A nanobody against a bacterial S4 domain

A glutamate at the end of a helix, followed directly by two glycines, marked this site on an RNA-binding S4 domain-containing protein from Verrucomicrobiota. Beyond the glycines, a loop region presented exposed leucines. Nothing here was measured: all structures and effects on binding are computational predictions.

Target sequence: MANPNASSEPREVAVREVPIELCQFIKFGGLAESGGAAKQLVAEGGVLLNGALETRKRKQLVAGDRVTIAGQTIVVKVG

Starting nanobody: QVQLQESGGGLVQAGGSLRLSCAASAADFSSLSLGWYRQAPGKERAAAAAATKRGIINAADSVKGRFTISRDNAKNTVYLQMNSLKPEDTAVYYCAAKSSSTVYFDYWGQGTQVTVSS

Here is the predicted structure of the unmutated complex.
């Protein structure tokens, strides 16, 4: 499958409600295998939130927030 | 215990390049997550790039494609290659590290000044 980043939308990930913690969202979006792995990625500087490095594991996200790990971006959607 | 020392800063014209180096004194350098932060005049310190101990490389969108972080574990050194420099890149650049025993990037160098003139 071709890499869509050059011409496609980031992947929307639906959550039941916001706010949602950054680490929980990373796990829900399938970009980490566990909550612990997500916490490590964030603390180590592996995560961009809205284009800025974010190291706060309990950062709260709202609809429209964009999380990027290793070139893959997921976007918070409610519903 | 981790000690960090930056070098390579200076004055450069817009469009130019600089390479920053950060020498680390650490018992287990390969286990560190490393980052470059910068603080422009009147601004809060912000992360520009990071290299995690797991091999993930990140750069803030404002520098993506222009700045490249790399590490040389044999020399206990992390680098920041800065290309296509702009006046807004003017800042003090800090090397920072996180060990497995710290919650955050808690080890810091003293900083090196980068000034980009137009």

Numbering runs sequentially along each chain, without an antibody numbering scheme. In the starting model, the target's Glu44 was surrounded by the nanobody's Ser33, Thr52, Lys53 and Phe105, with Lys53 forming a salt bridge. The nanobody's Ala50 and Asn58 lay over the target's Gly45 and Gly46, and its Lys98 rested on Ala43. The framework also took part, with Ala47 against the target's Leu53 and Asp61 making a backbone hydrogen bond with its Gly51. All mutations below were in the nanobody, and each round began from the best design so far.

1. The first round combined R54Y in CDR2 with Y104S in CDR3. Arg54 had only brushed the target's Gln40 and Glu44, and Tyr104 had grazed its Thr55. Relative to the starting design, the pair weakened the predicted interaction, and both were discarded. The variant could not be placed reliably on the target. Losing a positive charge near Glu44 or an aromatic ring near Thr55 could have been responsible.

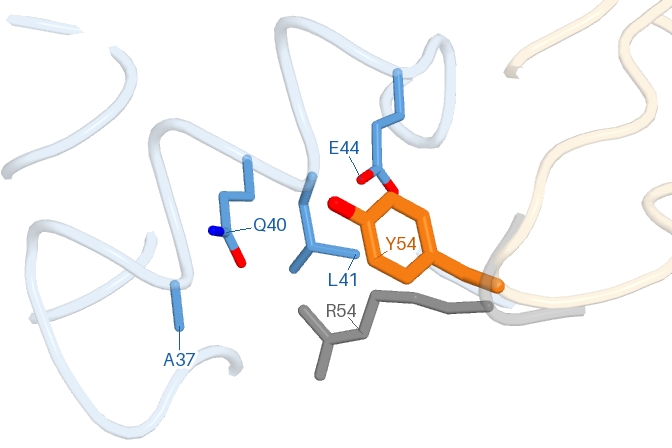
R54Y laid onto the earlier design's pose near the target's Gln40 and Glu44, with the old side chain gray, the new one orange and target residues blue. Throughout, dashed lines are the polar contacts of just the one model drawn; only those that persist from model to model count as bonds in the text.

2. S100D and V103E put two acidic residues into CDR3. Ser100 had no lasting contact with the target, while Val103 lightly touched its Ala43 and Lys57. Predicted binding rose, and both mutations were kept. Glu103 packed against Lys57 and formed a salt bridge with it, whereas Asp100 stayed clear of the target. The new charge pair was the likeliest explanation, though its effect was not separated from that of Asp100.

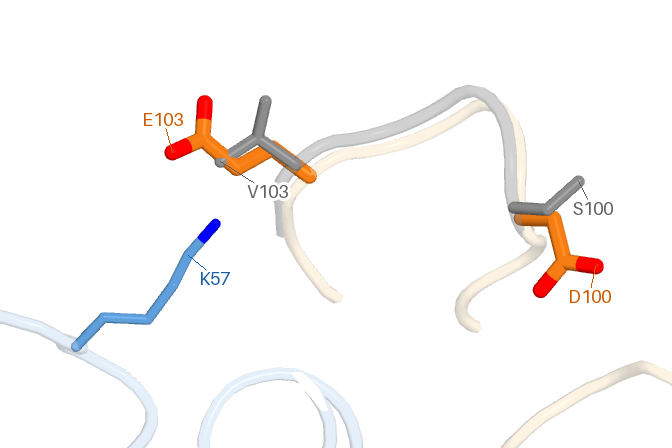
V103E and S100D, shown with the target's Lys57.

3. This round paired S31R in CDR1 with N58V in CDR2. Ser31 had no steady contact. Asn58 hydrogen-bonded to the backbone of the target's Gly45 and Gly46 and packed against Gly46 and Leu48. The pair appeared beneficial to computed binding and was carried forward. Val58 gave up the hydrogen bonds but packed on Gly46, Leu48 and Leu53, while Arg31 found no partner. A compact hydrocarbon side chain probably suited the leucine patch better than an amide, although Arg31 may have contributed indirectly.

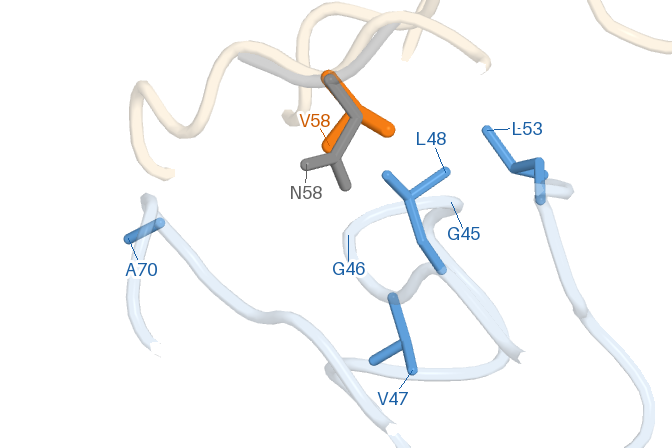
N58V among the target's Gly45, Gly46, Leu48 and Leu53.

4. D106Q replaced a CDR3 aspartate that had no regular contact with the target. Compared with the best design so far, it made the modelled interaction much weaker, so Asp106 stayed. No dependable pose emerged. The interface contacts did not explain this, but an aspartate at the base of CDR3 often helps hold the loop in shape, and this one may have done so.

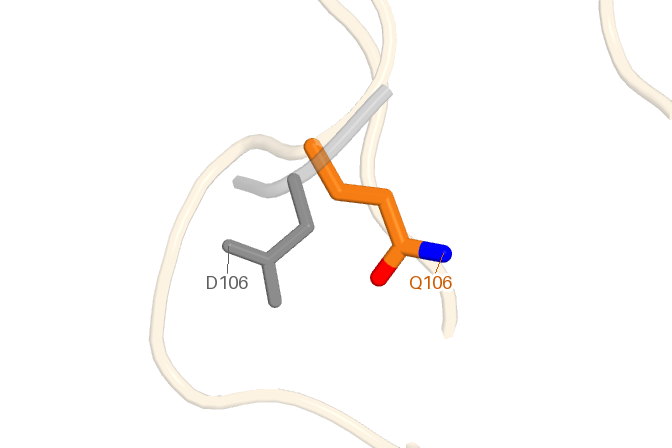
D106Q, with no target residue near enough to be drawn.

5. T52S and I56V each removed a methyl group from CDR2. Thr52 packed against the target's Glu44, and Ile56 just reached its Leu41 and Gly46. Predicted binding dropped sharply, and neither was retained. The position of the nanobody became uncertain. Even such conservative trimming may have loosened the fit around the end of the helix, with either residue a possible cause.

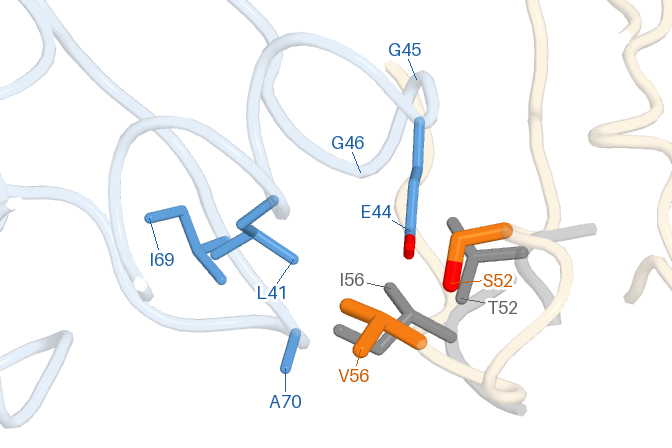
T52S and I56V beside the target's Leu41, Glu44, Gly45 and Gly46.

6. A59F in CDR2 was tried together with E103A in CDR3. Ala59 made glancing contact with the target's Leu48, and Glu103 held the salt bridge to its Lys57. The combination appeared highly detrimental in the prediction and was set aside. There was no convincing pose to inspect. Alanine could neither pair with Lys57 nor offer much packing surface, but the bulky ring at 59 could equally have crowded the neighbourhood of Leu48.

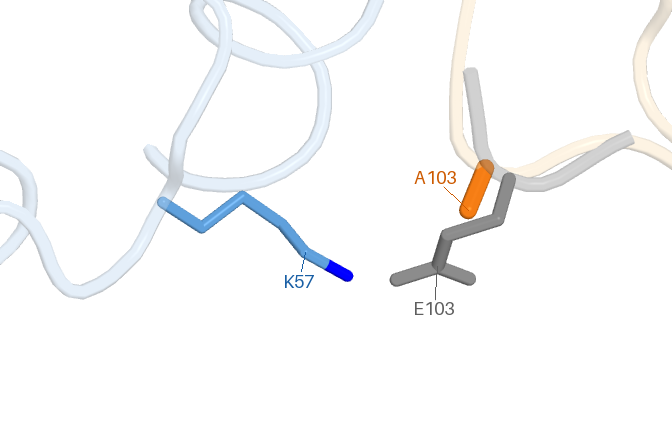
E103A laid onto the earlier design's pose, next to the target's Lys57.

7. K53N and I56T both fell in CDR2. Lys53 packed on the target's Glu44 and formed a salt bridge with it, while Ile56 skimmed Leu41 and Gly46. Against the best design so far, these mutations greatly weakened the predicted interaction and were rejected. The complex had no well-defined arrangement. Removing the charge partner of Glu44 was one plausible cause, and placing a smaller, polar residue beside Leu41 was another.

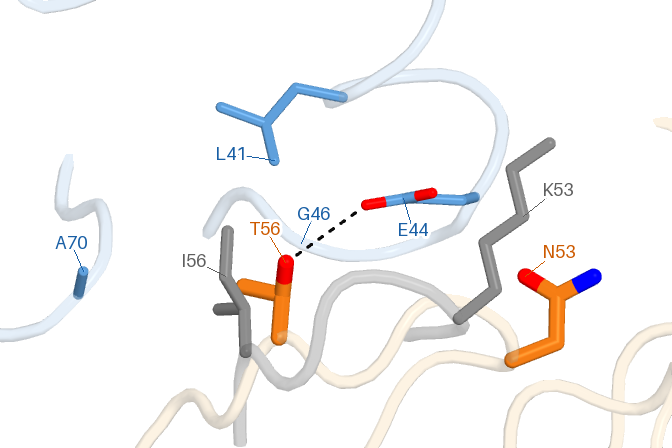
I56T and K53N, with the target's Leu41, Glu44 and Gly46.

8. V58H changed only the CDR2 valine that lay on the target's Gly46, Leu48 and Leu53. Computed binding fell steeply, and valine was retained. The histidine variant did not settle into a reliable pose. Its ring is larger and more polar than valine, and probably fitted poorly on a surface made of glycine backbone and leucine side chains.

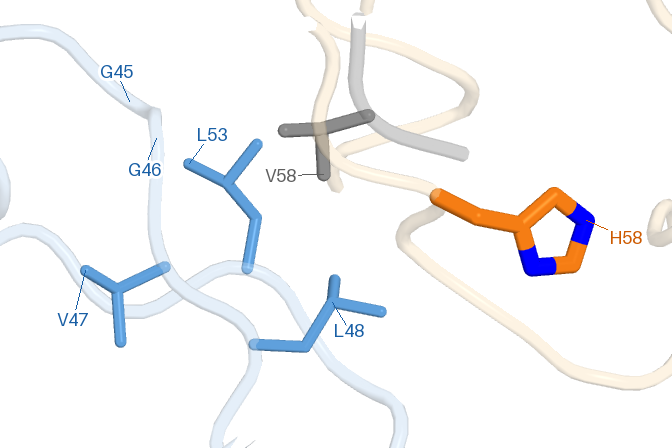
V58H laid onto the earlier design's pose, facing the target's Gly46, Leu48 and Leu53.

9. V58I came with K98H in CDR3. Val58 covered the same glycine and leucine patch, and Lys98 packed against the target's Ala43 and Glu44. Together they appeared very harmful to predicted binding, and neither went forward. No trustworthy pose was obtained. Isoleucine may have been too large for position 58, but that remained uncertain, because histidine at 98 also took away the reach and most of the positive charge of lysine near Glu44.

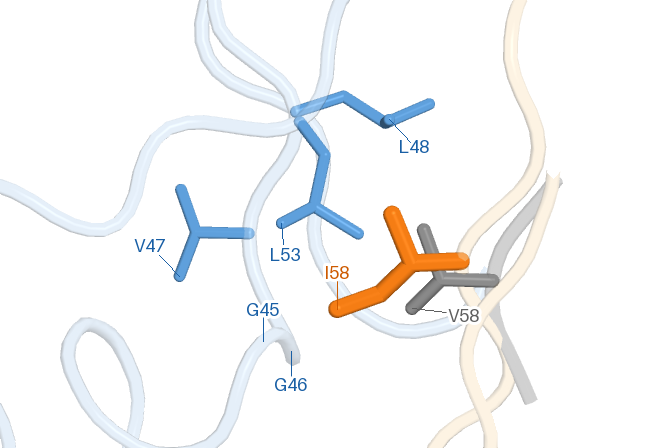
V58I laid onto the earlier design's pose, over the target's Gly45, Gly46, Leu48 and Leu53.

10. F105I replaced the CDR3 phenylalanine that lay against the target's Glu44, Gly45 and Thr55. Relative to the best design so far, the modelled interaction became far weaker, so Phe105 remained. The variant's placement was unresolved. Since isoleucine is also hydrophobic, the loss pointed to shape: a broad, flat ring could probably cover this surface in a way that a branched chain could not.

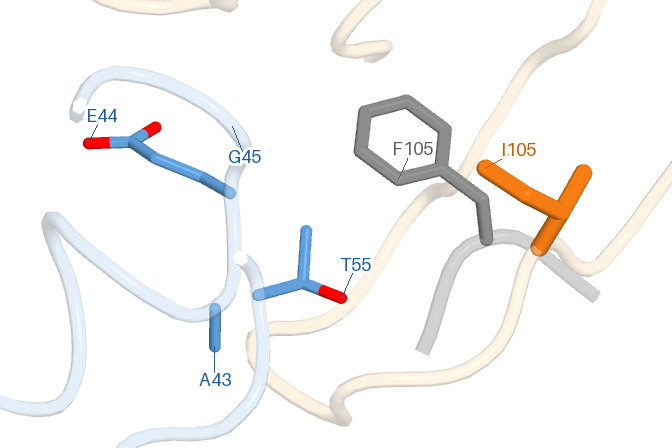
F105I near the target's Glu44, Gly45 and Thr55.

11. A50D in CDR2 was combined with K98I in CDR3. Ala50 sat on the target's Gly45, and Lys98 on its Ala43 and Glu44. Predicted binding declined heavily, and both were dropped. The model offered no credible pose. Both mutations made the nanobody more negative close to Glu44, and the aspartate may also have been forced against backbone with little access to water. Either could account for the result.

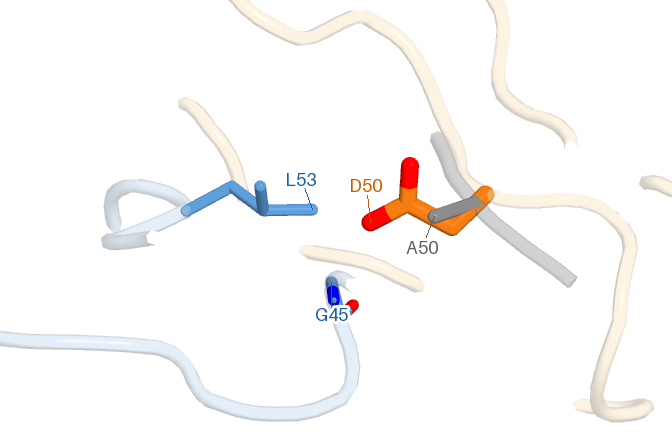
A50D laid onto the earlier design's pose, with the target's Gly45 and Leu53.

12. S33Y in CDR1 accompanied F105L in CDR3. Both original residues packed on the target's Glu44, and Phe105 also touched Gly45 and Thr55. The pair appeared strongly detrimental to computed binding and was not kept. The nanobody again lacked a settled position. Leucine removed the ring, as isoleucine had in round 10, while tyrosine may have been too large for the space beside Glu44.

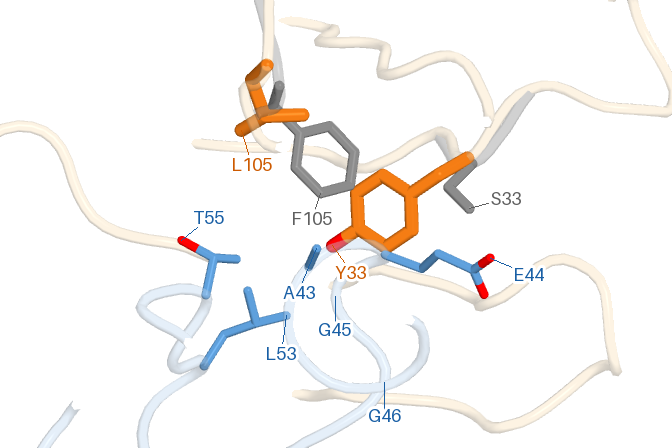
F105L and S33Y laid onto the earlier design's pose, around the target's Glu44, Gly45 and Thr55.

13. Y104E changed the CDR3 tyrosine that made only light contact with the target's Thr55. Compared with the best design so far, it left the predicted interaction much weaker, and tyrosine stayed. No reliable pose remained. So slight a contact hardly explained the loss. The ring may have supported the loop's conformation, or another acid may have been unwelcome in an already acidic CDR3.

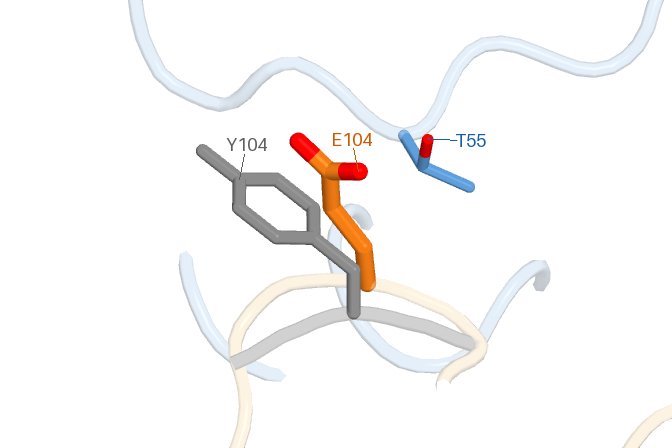
Y104E laid onto the earlier design's pose, beside the target's Thr55.

14. S33N altered the CDR1 serine that packed against the target's Glu44. Modelled binding rose, and this became the best design so far. Asn33 still packed on Glu44, but the surrounding contacts shifted. The nanobody's Ala50 gained contact with the target's Leu53 and its Thr52 with Gly45, while Lys98 made a hydrogen bond to the backbone of Ala43. Meanwhile Lys53 lost its packing and salt bridge with Glu44, and Arg54 lost a hydrogen bond to Gln40. A modestly larger polar residue seems to have reseated the nanobody, and the Lys53 salt bridge proved dispensable in that arrangement.

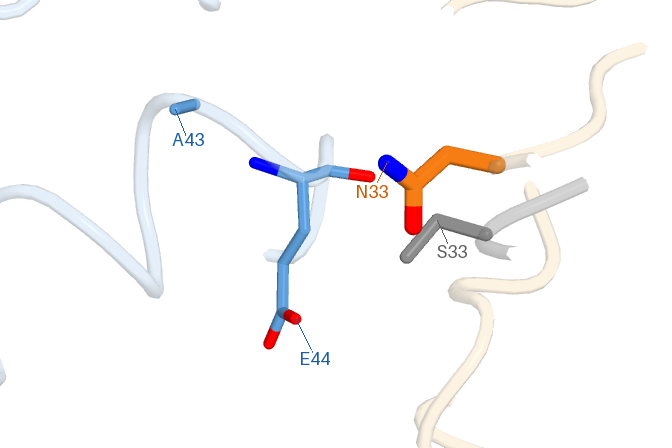
S33N next to the target's Ala43 and Glu44.

15. D28T in CDR1 was paired with E103V, which restored the starting residue in CDR3. Asp28 had no persistent target contact. By now Glu103 no longer bridged to Lys57, and instead made a backbone hydrogen bond to the target's Thr55 and packed on Arg56. The pair appeared beneficial to predicted binding, and both were kept. Val103 preserved those contacts, and Thr28 stayed away from the target. A backbone hydrogen bond needs no carboxylate, which probably made the glutamate expendable, but the contacts did not account for the gain itself.

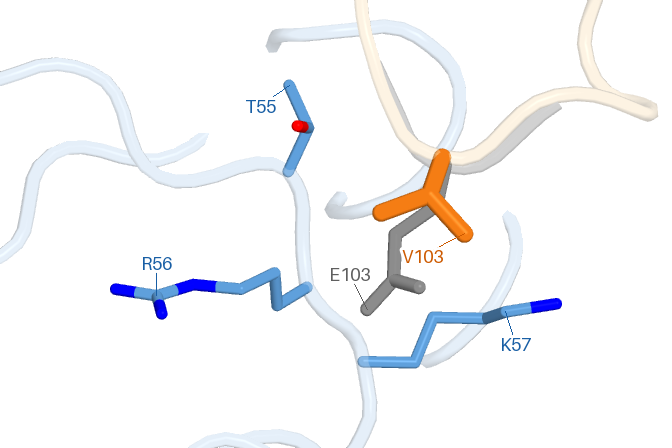
E103V with the target's Thr55, Arg56 and Lys57.

16. Y104L replaced the tyrosine that now packed against the target's Arg56. Relative to the best design so far, the computed interaction was far weaker, and the mutation was discarded. Leu104 lost the contact with Arg56 and only grazed Thr55. An aromatic face packs well against arginine, and leucine apparently could not substitute. Because Tyr104 also mattered in round 13, before this contact appeared, it may have had a structural role too.

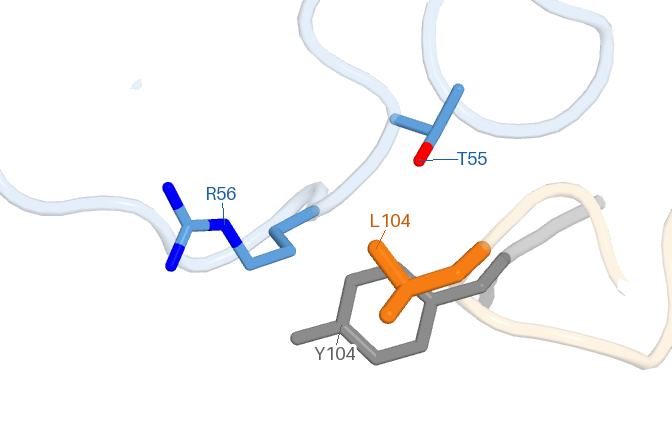
Y104L beside the target's Thr55 and Arg56.

17. R54M in CDR2 was combined with Y104V in CDR3. At this stage Arg54 packed on the target's Gln40 and formed a salt bridge with Glu44, and Tyr104 lay against Arg56. Predicted binding dropped a long way, so neither was adopted. The variant could not be positioned with confidence. Methionine cannot form the salt bridge, but given round 16, loss of the tyrosine ring might have been enough by itself.

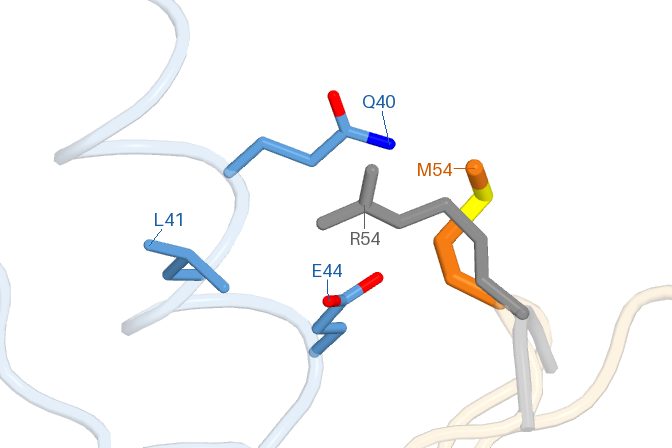
R54M laid onto the earlier design's pose, near the target's Gln40, Leu41 and Glu44.

18. T52I and I56W enlarged two CDR2 side chains. Thr52 packed on the target's Glu44 and Gly45, while Ile56 lightly touched Leu41, Glu44 and Gly46. The pair appeared severely detrimental to modelled binding and was rejected. No clear pose was found. Crowding or loss of the threonine hydroxyl could have been responsible. Taken with round 5, the result suggested a close fit here, although neither position was varied alone.

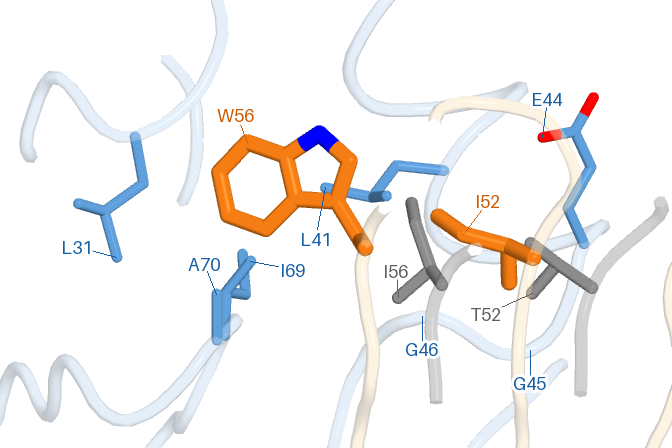
I56W and T52I among the target's Leu41, Glu44, Gly45 and Gly46.

The best design overall came from round 15. It carried D28T, S31R, S33N, N58V and S100D, with position 103 back at valine. Its predicted binding was far better than that of the starting nanobody, although the modelled interface was only moderately confident.

Final nanobody: QVQLQESGGGLVQAGGSLRLSCAASAATFSRLNLGWYRQAPGKERAAAAAATKRGIIVAADSVKGRFTISRDNAKNTVYLQMNSLKPEDTAVYYCAAKSDSTVYFDYWGQGTQVTVSS

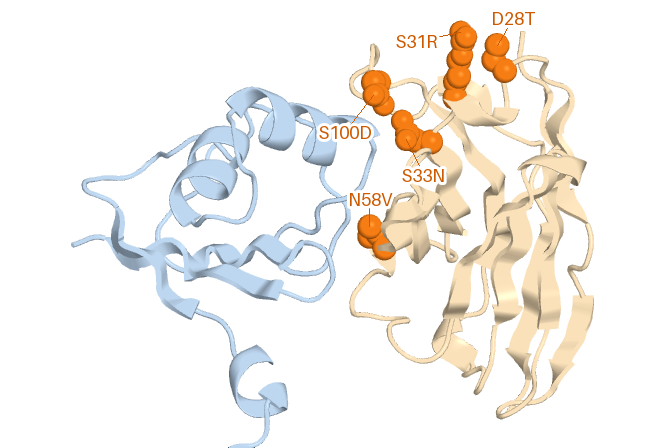
The whole final complex, with the target pale blue, the nanobody pale orange and side chains that differ from the start as orange spheres.

Around the target's Glu44, the predictions favored modest polar side chains and a positive partner. The nanobody's Asn33 and Thr52 packed against the glutamate, Arg54 supplied the final salt bridge, and Lys98 hydrogen-bonded to the neighbouring Ala43 backbone. Every variant that replaced Arg54 or Lys98 fared worse, though always with a second mutation present. Asp100 ended up near Glu44, a possible repulsion despite its arrival in a favorable pair.

Over the target's Gly46, Leu48 and Leu53, the predictions favored compact nonpolar residues: Val58, Ala50 and framework Ala47, with the Asp61 backbone bonded to Gly51 alongside. In CDR3 they favored aromatic rings, with Tyr104 against the target's Arg56 and Phe105 finally against Leu53. Position 103 bonded to Thr55 through its backbone and needed no charge in the final pose.

The clearest changes to avoid, each predicted to be costly on its own, were histidine at 58, the nonaromatic replacements tried at 104 and 105, and glutamine in place of Asp106, even though that residue made no steady contact. Paired mutations also argued, less directly, against bulk at 33 or 59, an acid at 50, and resizing Thr52 or Ile56.